# Fitting a minibinder to a single-stranded DNA endonuclease

How can a helical binder complement a surface where exposed loop backbone, charged side chains and nonpolar patches lie side by side? Polar groups that lose their water need new partners, while nonpolar groups need a close fit. This is the problem posed by a site on a single-stranded DNA endonuclease from Alphaproteobacteria.

Target sequence, possibly one domain of the protein: MILIPDDIRERLLANGAAERETDHVPVVKLFDPTGAATWLITEMMPDGDSLFGLCDLGFGCPELGYVSLAELERVKGPLGLGIERDIHFEARLPLSVYAEAARIAGRITESERVLAQAAAALRIRNPEIPPEGAGPTRR

Starting minibinder, 76 residues: MKEMFEELDKMFEEIKKMNIKELLEENSALPKIYDEYLDKYKDEMTEEEFKRYQKIQDELRRLNMKELFRKRKEAQ

This is the structural model for those sequences.
Amino acid sequence: MILIPDDIRERLLANGAAERETDHVPVVKLFDPTGAATWLITEMMPDGDSLFGLCDLGFGCPELGYVSLAELERVKGPLGLGIERDIHFEARLPLSVYAEAARIAGRITESERVLAQAAAALRIRNPEIPPEGAGPTRR
Amino acid sequence: MKEMFEELDKMFEEIKKMNIKELLEENSALPKIYDEYLDKYKDEMTEEEFKRYQKIQDELRRLNMKELFRKRKEAQ
Repeated sequence: MILIPDDIRERLLANGAAERETDHVPVVKLFDPTGAATWLITEMMPDGDSLFGLCDLGFGCPELGYVSLAELERVKGPLGLGIERDIHFEARLPLSVYAEAARIAGRITESERVLAQAAAALRIRNPEIPPEGAGPTRR
Repeated sequence: MKEMFEELDKMFEEIKKMNIKELLEENSALPKIYDEYLDKYKDEMTEEEFKRYQKIQDELRRLNMKELFRKRKEAQ
């Protein structure tokens, strides 16, 4: 499957080109169908290869960081399966909320309950963060 | 919530019986099951119950991956 179709690539590049650091809403979720690895990606660098996001390799330590698109495309797991894109993934919250939720849960989570807890915790520590559901408009 | 832990315990035995196709489908399903039970029960969980839940789900995922690799090798 194509991991980063052209429309998603354009959104990721636009986010990566922003002049100010922005707490973007994740654009795409990638995952290993034969393992535990998951990525929530917000930005692509001008080189067209460096992806930034929340990286969860399945060891209980999800972290913000970079991953190479070329490296993801080369991955082959058991049965010859590669990394896939979650075509049903839709995010409405900033990446920082997903990162805090993942810290709470020990893995990337889409649980509404845990995401609400994460958003509330971030507002207490940093009141500048918008309320739940106030993230950027999608498409 | 007792029913959730009972179902999770049963899944350990069910995974051991799954074929390769079922194991692949289960690997994709486990994160969704994790999130669904959190949505249903997180507010009822004590900190200790939450840690137990996390550990059980980690162990289920690891067993599923181990069984997938084992059955792939046997098919060689």

Every structure here is a computed model of target and binder, and every outcome is a prediction drawn from such models, not a measurement. Each variant carries one substitution in the binder and is compared with its parent, the best design up to that point. Residues belong to the binder unless identified as the target's.

## The face formed by helices 2 and 3

What does p.Phe50His, in helix 3, do to the complex?

Result: It is predicted to destabilize the complex greatly. Phe50 rests against target Ile104 and Ala105, whereas the histidine variant cannot be placed with confidence. A smaller, more polar ring is probably a poor match for this nonpolar patch. The starting design remains the parent.

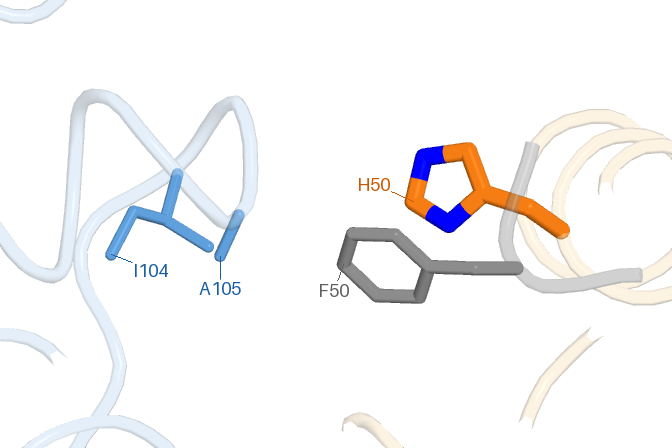
The p.Phe50His variant is overlaid on the parent's pose near target Ile104 and Ala105, with the old side chain gray, the new one orange and target residues blue. Here and below, any dashes link polar atoms that lie close in one sampled model; the discussion ignores those that don't recur across predictions.

How does p.Leu24Met, in helix 2, fare?

Result: The variant is predicted to bind more weakly and is set aside. Leu24 nestles against target Leu79 and Leu81; with methionine, the pose is uncertain. Both side chains are nonpolar, so leucine's branched shape and lower flexibility may be what matters.

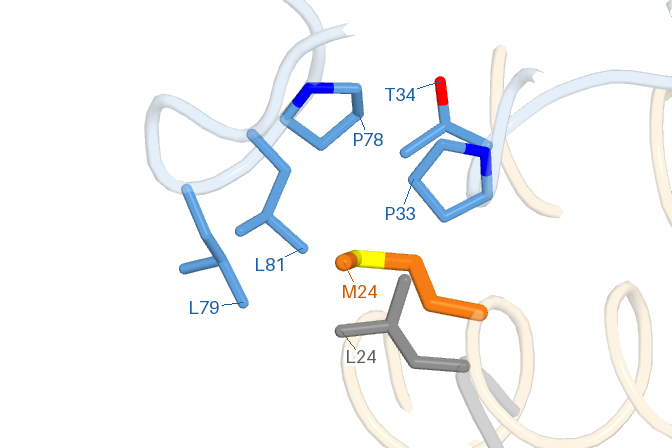
The p.Leu24Met substitution is shown with target Pro33, Thr34, Pro78, Leu79 and Leu81.

What follows from p.Ser28Phe, also in helix 2?

Result: It is predicted to be strongly deleterious. Ser28 only grazes target Phe31. Two aromatic rings could in principle pack together, but no reliable pose emerges, perhaps because there is too little room. Serine stays.

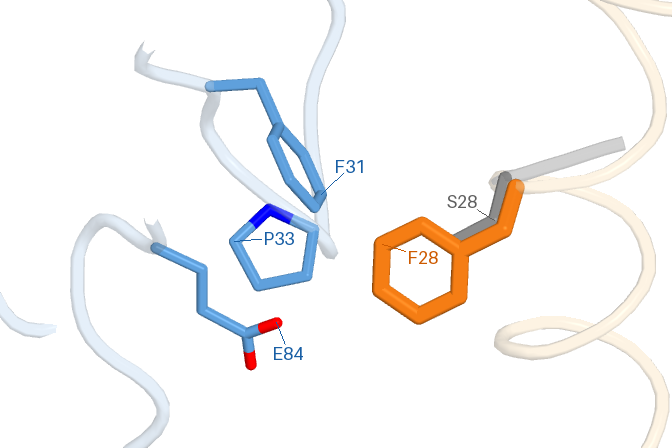
An overlay on the parent's pose shows p.Ser28Phe with target Phe31, Pro33 and Glu84.

What is the effect of p.Met65Glu, in helix 3?

Result: Much weaker binding is predicted, so methionine is retained. Met65 lies over target Gly35, while the variant has no dependable placement. Glutamate would plausibly pay a high price for shedding water against a residue that offers no countercharge.

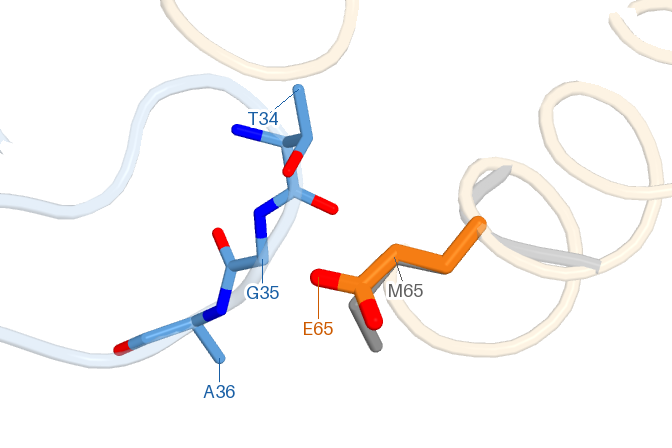
The p.Met65Glu variant is laid onto the parent's pose beside target Thr34, Gly35 and Ala36.

How does the complex respond to p.Tyr34Arg, in helix 2?

Result: The substitution is predicted to destabilize it severely and is dropped. Tyr34 hydrogen-bonds to the backbone of target Ala105 and leans on target Arg107. The variant's contacts are unresolved, but losing the ring and bringing two positive charges together could both contribute.

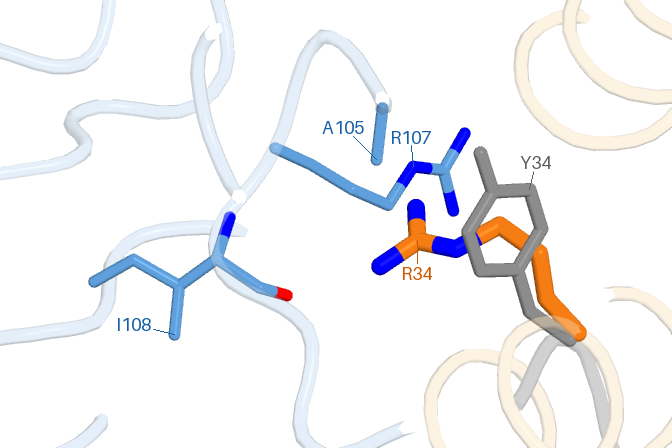
Target Ala105, Arg107 and Ile108 accompany p.Tyr34Arg, superimposed on the parent's pose.

Where does p.Gln57Leu, in helix 3, rank against the parent?

Result: It is predicted to bind far more weakly, and glutamine stays. Gln57 makes only glancing contact with target Arg107, and the leucine variant lacks a trustworthy pose. The contacts do not explain so large an effect.

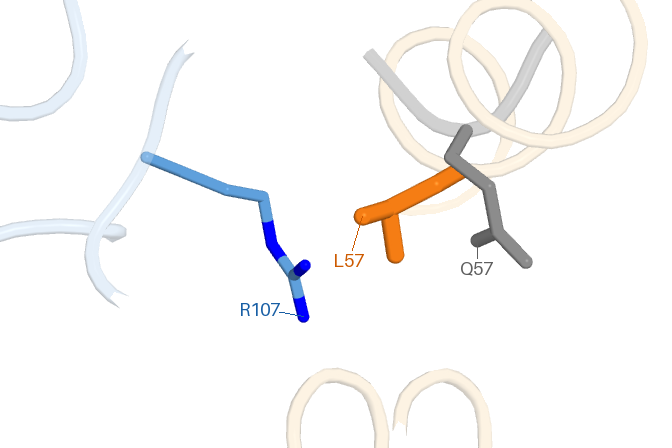
The p.Gln57Leu substitution appears beside target Arg107.

## Along the target's loops

What happens with p.Asn27Gln, in helix 2?

Result: It is predicted to be deleterious and is not kept. Asn27 forms hydrogen bonds with the backbone of target Pro33 and Gly35. The variant's placement is doubtful; glutamine's extra methylene may carry the same amide out of register with this loop.

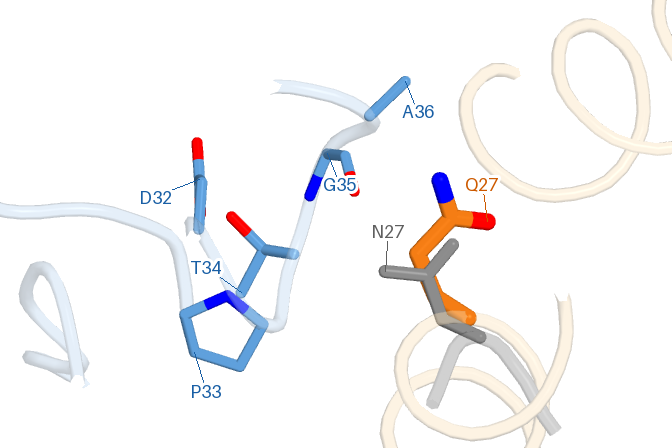
The p.Asn27Gln substitution is drawn with target Asp32, Pro33, Thr34, Gly35 and Ala36.

And p.Asn27Thr, at the same position?

Result: This variant is predicted to bind much more weakly, so Asn27 remains. No convincing pose is found. Threonine can form hydrogen bonds, but its short, branched side chain probably cannot reproduce those that asparagine makes to the target backbone.

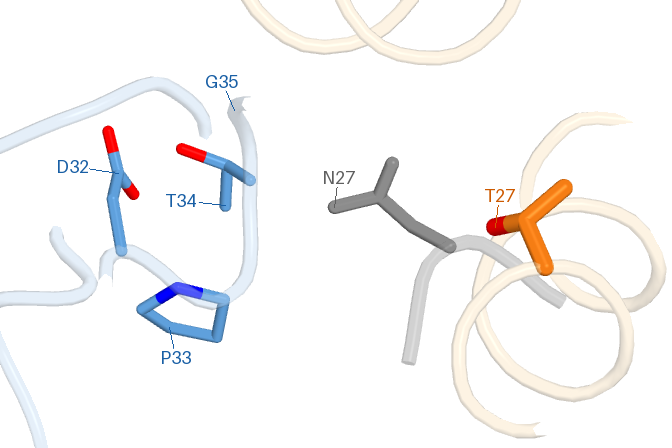
Set on the parent's pose, p.Asn27Thr is shown with target Asp32, Pro33, Thr34 and Gly35.

What does p.Asp39Asn, further along helix 2, change?

Result: It is predicted to destabilize the complex markedly and is discarded. Asp39 touches and hydrogen-bonds to target Ser111, and bonds to the backbone of target Glu112 and Arg113; its own backbone also bonds to that arginine. The variant cannot be positioned reliably. A carboxylate suits the free backbone NH groups at the start of a helix, which may be why a neutral amide of similar size falls short.

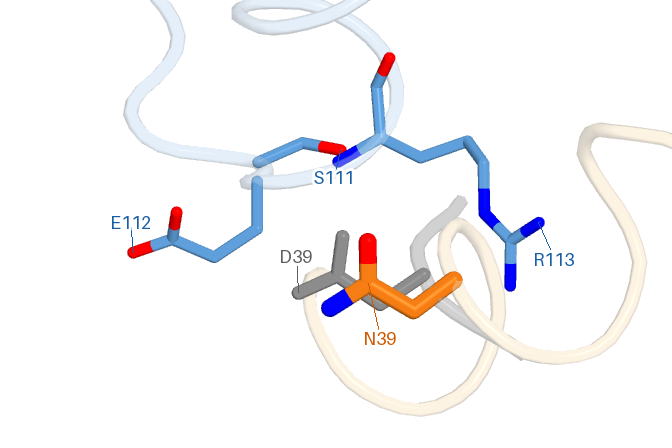
The p.Asp39Asn variant is superimposed on the parent's pose near target Ser111, Glu112 and Arg113.

How does p.Leu68Ile, in helix 3, compare with the parent?

Result: The prediction is strongly deleterious, and leucine is retained. Leu68 sits against target Thr34, while the variant's pose is unsettled. Moving the branch nearer the backbone may disturb packing or the helix, though this contact alone hardly accounts for the size of the loss.

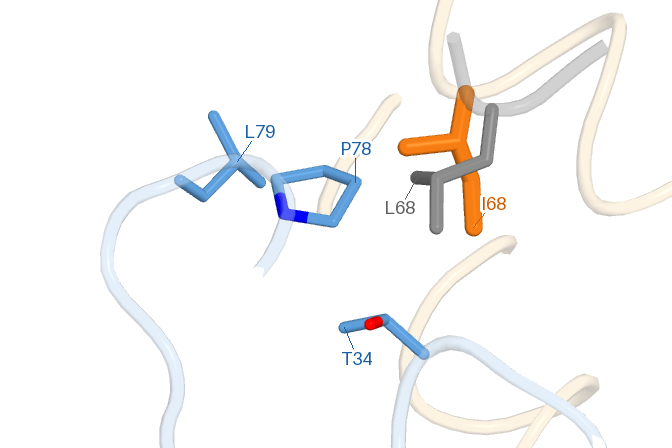
Target Thr34, Pro78 and Leu79 are drawn around p.Leu68Ile.

What comes of p.Asp39Tyr, back in helix 2?

Result: Far weaker binding is predicted, leaving the parent unchanged. The model offers no secure pose. Like asparagine, tyrosine lacks the carboxylate that seems to organize the hydrogen bonds to target Ser111, Glu112 and Arg113, and it adds considerable bulk.

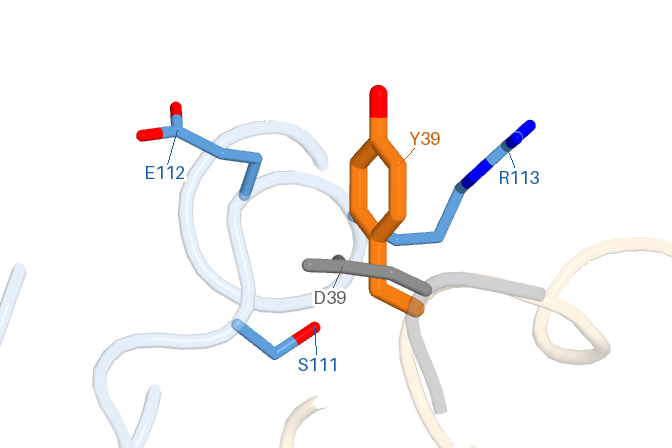
An overlay on the parent's pose places p.Asp39Tyr by target Ser111, Glu112 and Arg113.

What is predicted for p.Asp35Met, one helical turn away?

Result: It is predicted to destabilize the complex substantially and is not adopted. Asp35 fits against target Thr109, Glu110 and Ser111, hydrogen-bonding to the threonine and the glutamate's backbone, although it also lies near that glutamate's negative charge. Methionine yields no reliable arrangement. Losing the polar bonds presumably outweighs any relief from repulsion.

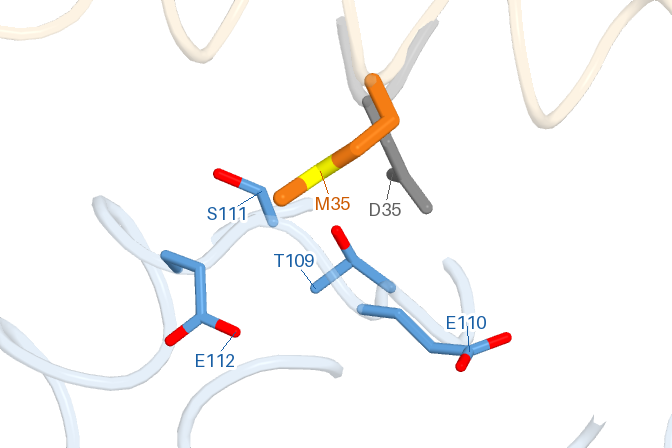
The p.Asp35Met variant is laid over the parent's pose with target Thr109, Glu110, Ser111 and Glu112.

## Helix 2 and the surface opposite

How does p.Lys42Phe affect the complex?

Result: It is predicted to stabilize the complex greatly, and this variant becomes the parent. Lys42 scarcely reaches target Arg113 and Gln117, whereas Phe42 packs against both and against target Val114. The ring likely helps by covering the valine and the nonpolar stems of its neighbors. Contacts with target Arg113 also shift: Asp39 gains packing there but loses the hydrogen bond from its own backbone, and Asp43 loses its packing.

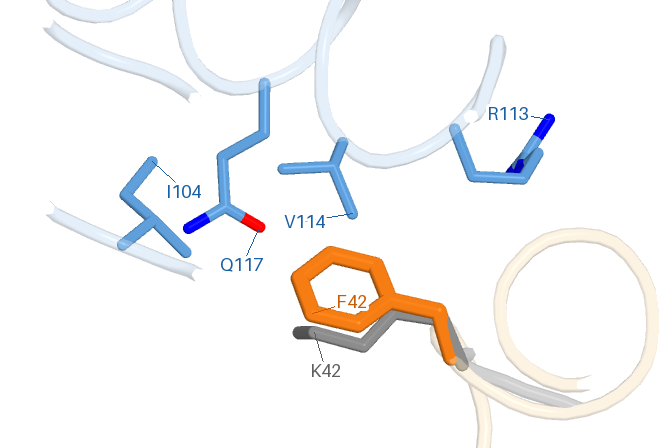
The p.Lys42Phe substitution is shown with target Ile104, Arg113, Val114 and Gln117.

With Phe42 in place, what does p.Asn27Ile do?

Result: The variant is predicted to bind more weakly and is set aside. Ile27 touches target Pro33, but the hydrogen bonds to the backbone of target Pro33 and Gly35 disappear. Elsewhere, Phe42 reaches target Ile104, Asp39 stops packing on target Arg113, and Arg61 is no longer near the like charge of target Arg107. Taken with glutamine and threonine, this suggests that the loop favors an amide at asparagine's exact reach.

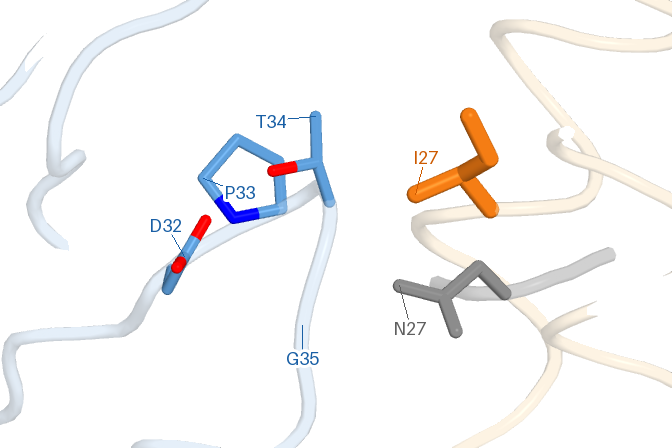
Target Asp32, Pro33, Thr34 and Gly35 are shown around p.Asn27Ile.

What is the outcome of p.Leu38Asn?

Result: It is predicted to be highly deleterious, so leucine stays. Leu38 presses against target Ser111 and Val114, and the variant has no well-defined pose. A polar amide probably cannot replace leucine's nonpolar cover over the valine that Phe42 also contacts.

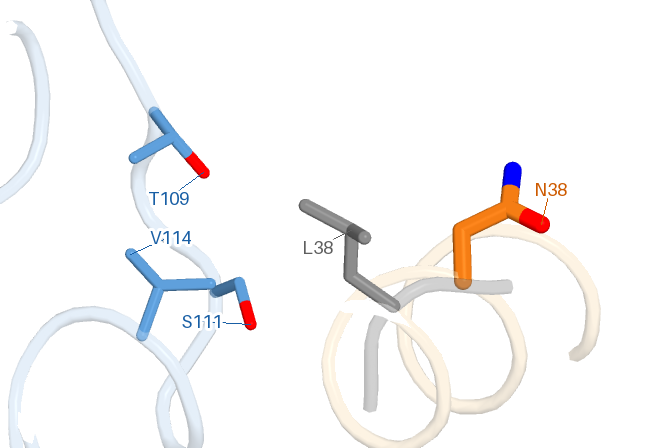
Overlaid on the parent's pose, p.Leu38Asn appears with target Thr109, Ser111 and Val114.

## The target loops around Leu79 and Arg107

How does p.Arg72Val, near the end of helix 3, fare?

Result: The variant is predicted to bind much more tightly, and Val72 is carried forward with Phe42. Arg72 lies against target Leu79, while valine contacts both target Pro78 and Leu79. A compact, uncharged side chain seems to suit this nonpolar loop better than a long, charged one. The gain comes despite the loss of packing between Asp39 and target Arg113.

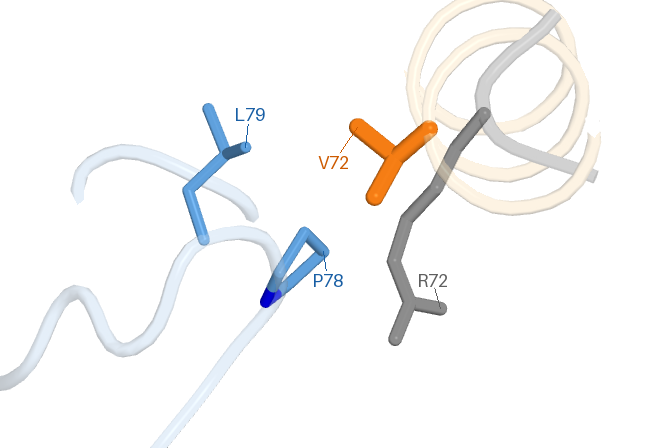
The p.Arg72Val substitution is drawn beside target Pro78 and Leu79.

What follows from p.Gln54Asn, earlier in helix 3?

Result: It is predicted to be beneficial and joins Phe42 and Val72 in the parent. Gln54 hydrogen-bonds to the backbone of target Ala105; the shorter Asn54 instead rests on target Arg107. Phe69 gains contact with target Thr34, and Phe50 picks up packing on target Ala105, as seen in the starting design. Tyr34 loses its bond to that alanine's backbone, and Arg61 no longer sits close to target Arg107. Better packing and less repulsion may together outweigh the lost hydrogen bonds.

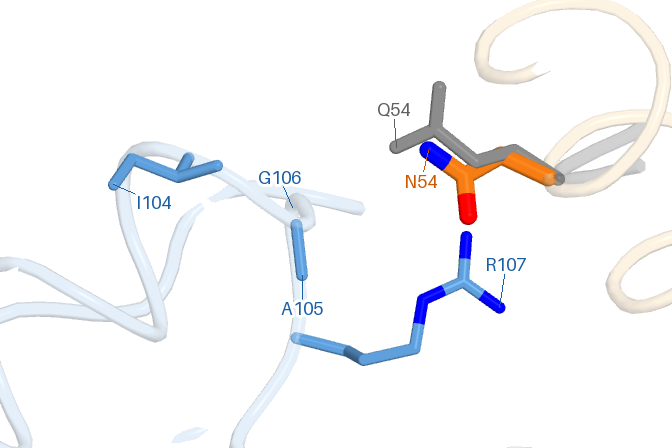
Target Ile104, Ala105, Gly106 and Arg107 are shown with p.Gln54Asn.

What does p.Asp35Glu, in helix 2, do to this parent?

Result: It is predicted to destabilize the complex and is not kept. Glu35 preserves the hydrogen bonds to target Thr109 and the target Glu110 backbone, and trades packing on target Ser111 for a bond to its backbone. The close approach to the charge of target Glu110 disappears, while target Thr34 gains contact with Asn27 and loses it with Phe69. These mixed changes give no clear explanation, though both methionine and glutamate may be too long for a snug fit.

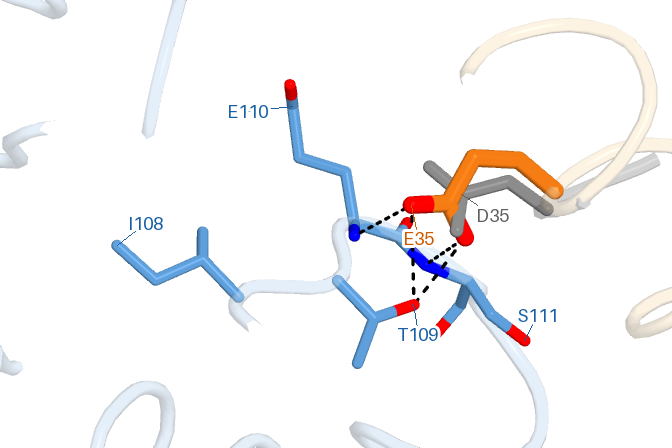
The p.Asp35Glu substitution appears with target Ile108, Thr109, Glu110 and Ser111.

## The whole interface

The best design overall combines p.Lys42Phe, p.Arg72Val and p.Gln54Asn. It is predicted to bind far more tightly than the starting design, and its interface is modeled with confidence.

Final sequence: MKEMFEELDKMFEEIKKMNIKELLEENSALPKIYDEYLDKYFDEMTEEEFKRYNKIQDELRRLNMKELFRKVKEAQ

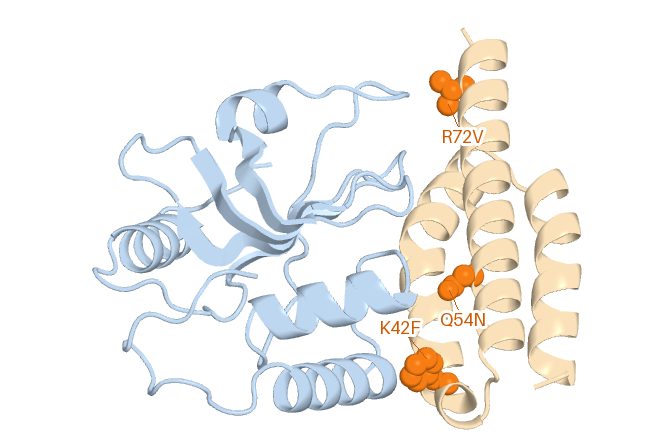
The whole final complex is shown with the target pale blue, the binder pale orange and the side chains that differ from the start as orange spheres.

The predictions favor short polar side chains where the target exposes backbone: Asn27 at target Pro33 and Gly35, Asp35 at target Thr109 and Glu110, and Asp39 at target Ser111 through Arg113. In the final model, Asp43 and Asp58 also form salt bridges with target Arg113 and Arg107, respectively, although no variant tests them.

On nonpolar surfaces, the predictions favor hydrophobic side chains of particular shapes. Leu38 and Phe42 cover target Val114, Phe50 covers target Ile104 and Ala105, and Leu24 and Val72 meet the target loop from Pro78 to Leu81. Met65 and Leu68 lie along target Thr34 through Ala36, while the uncharged Tyr34 and Asn54 rest against target Arg107.

The models disfavor added polarity at binder positions 38, 50 and 65, positive side chains at 34, 42 and 72, a bulky ring at 28 and leucine at 57. They also caution against assuming that similar residues are interchangeable: small changes in length, branching or charge at 24, 27, 35, 39 and 68 are all predicted to weaken binding.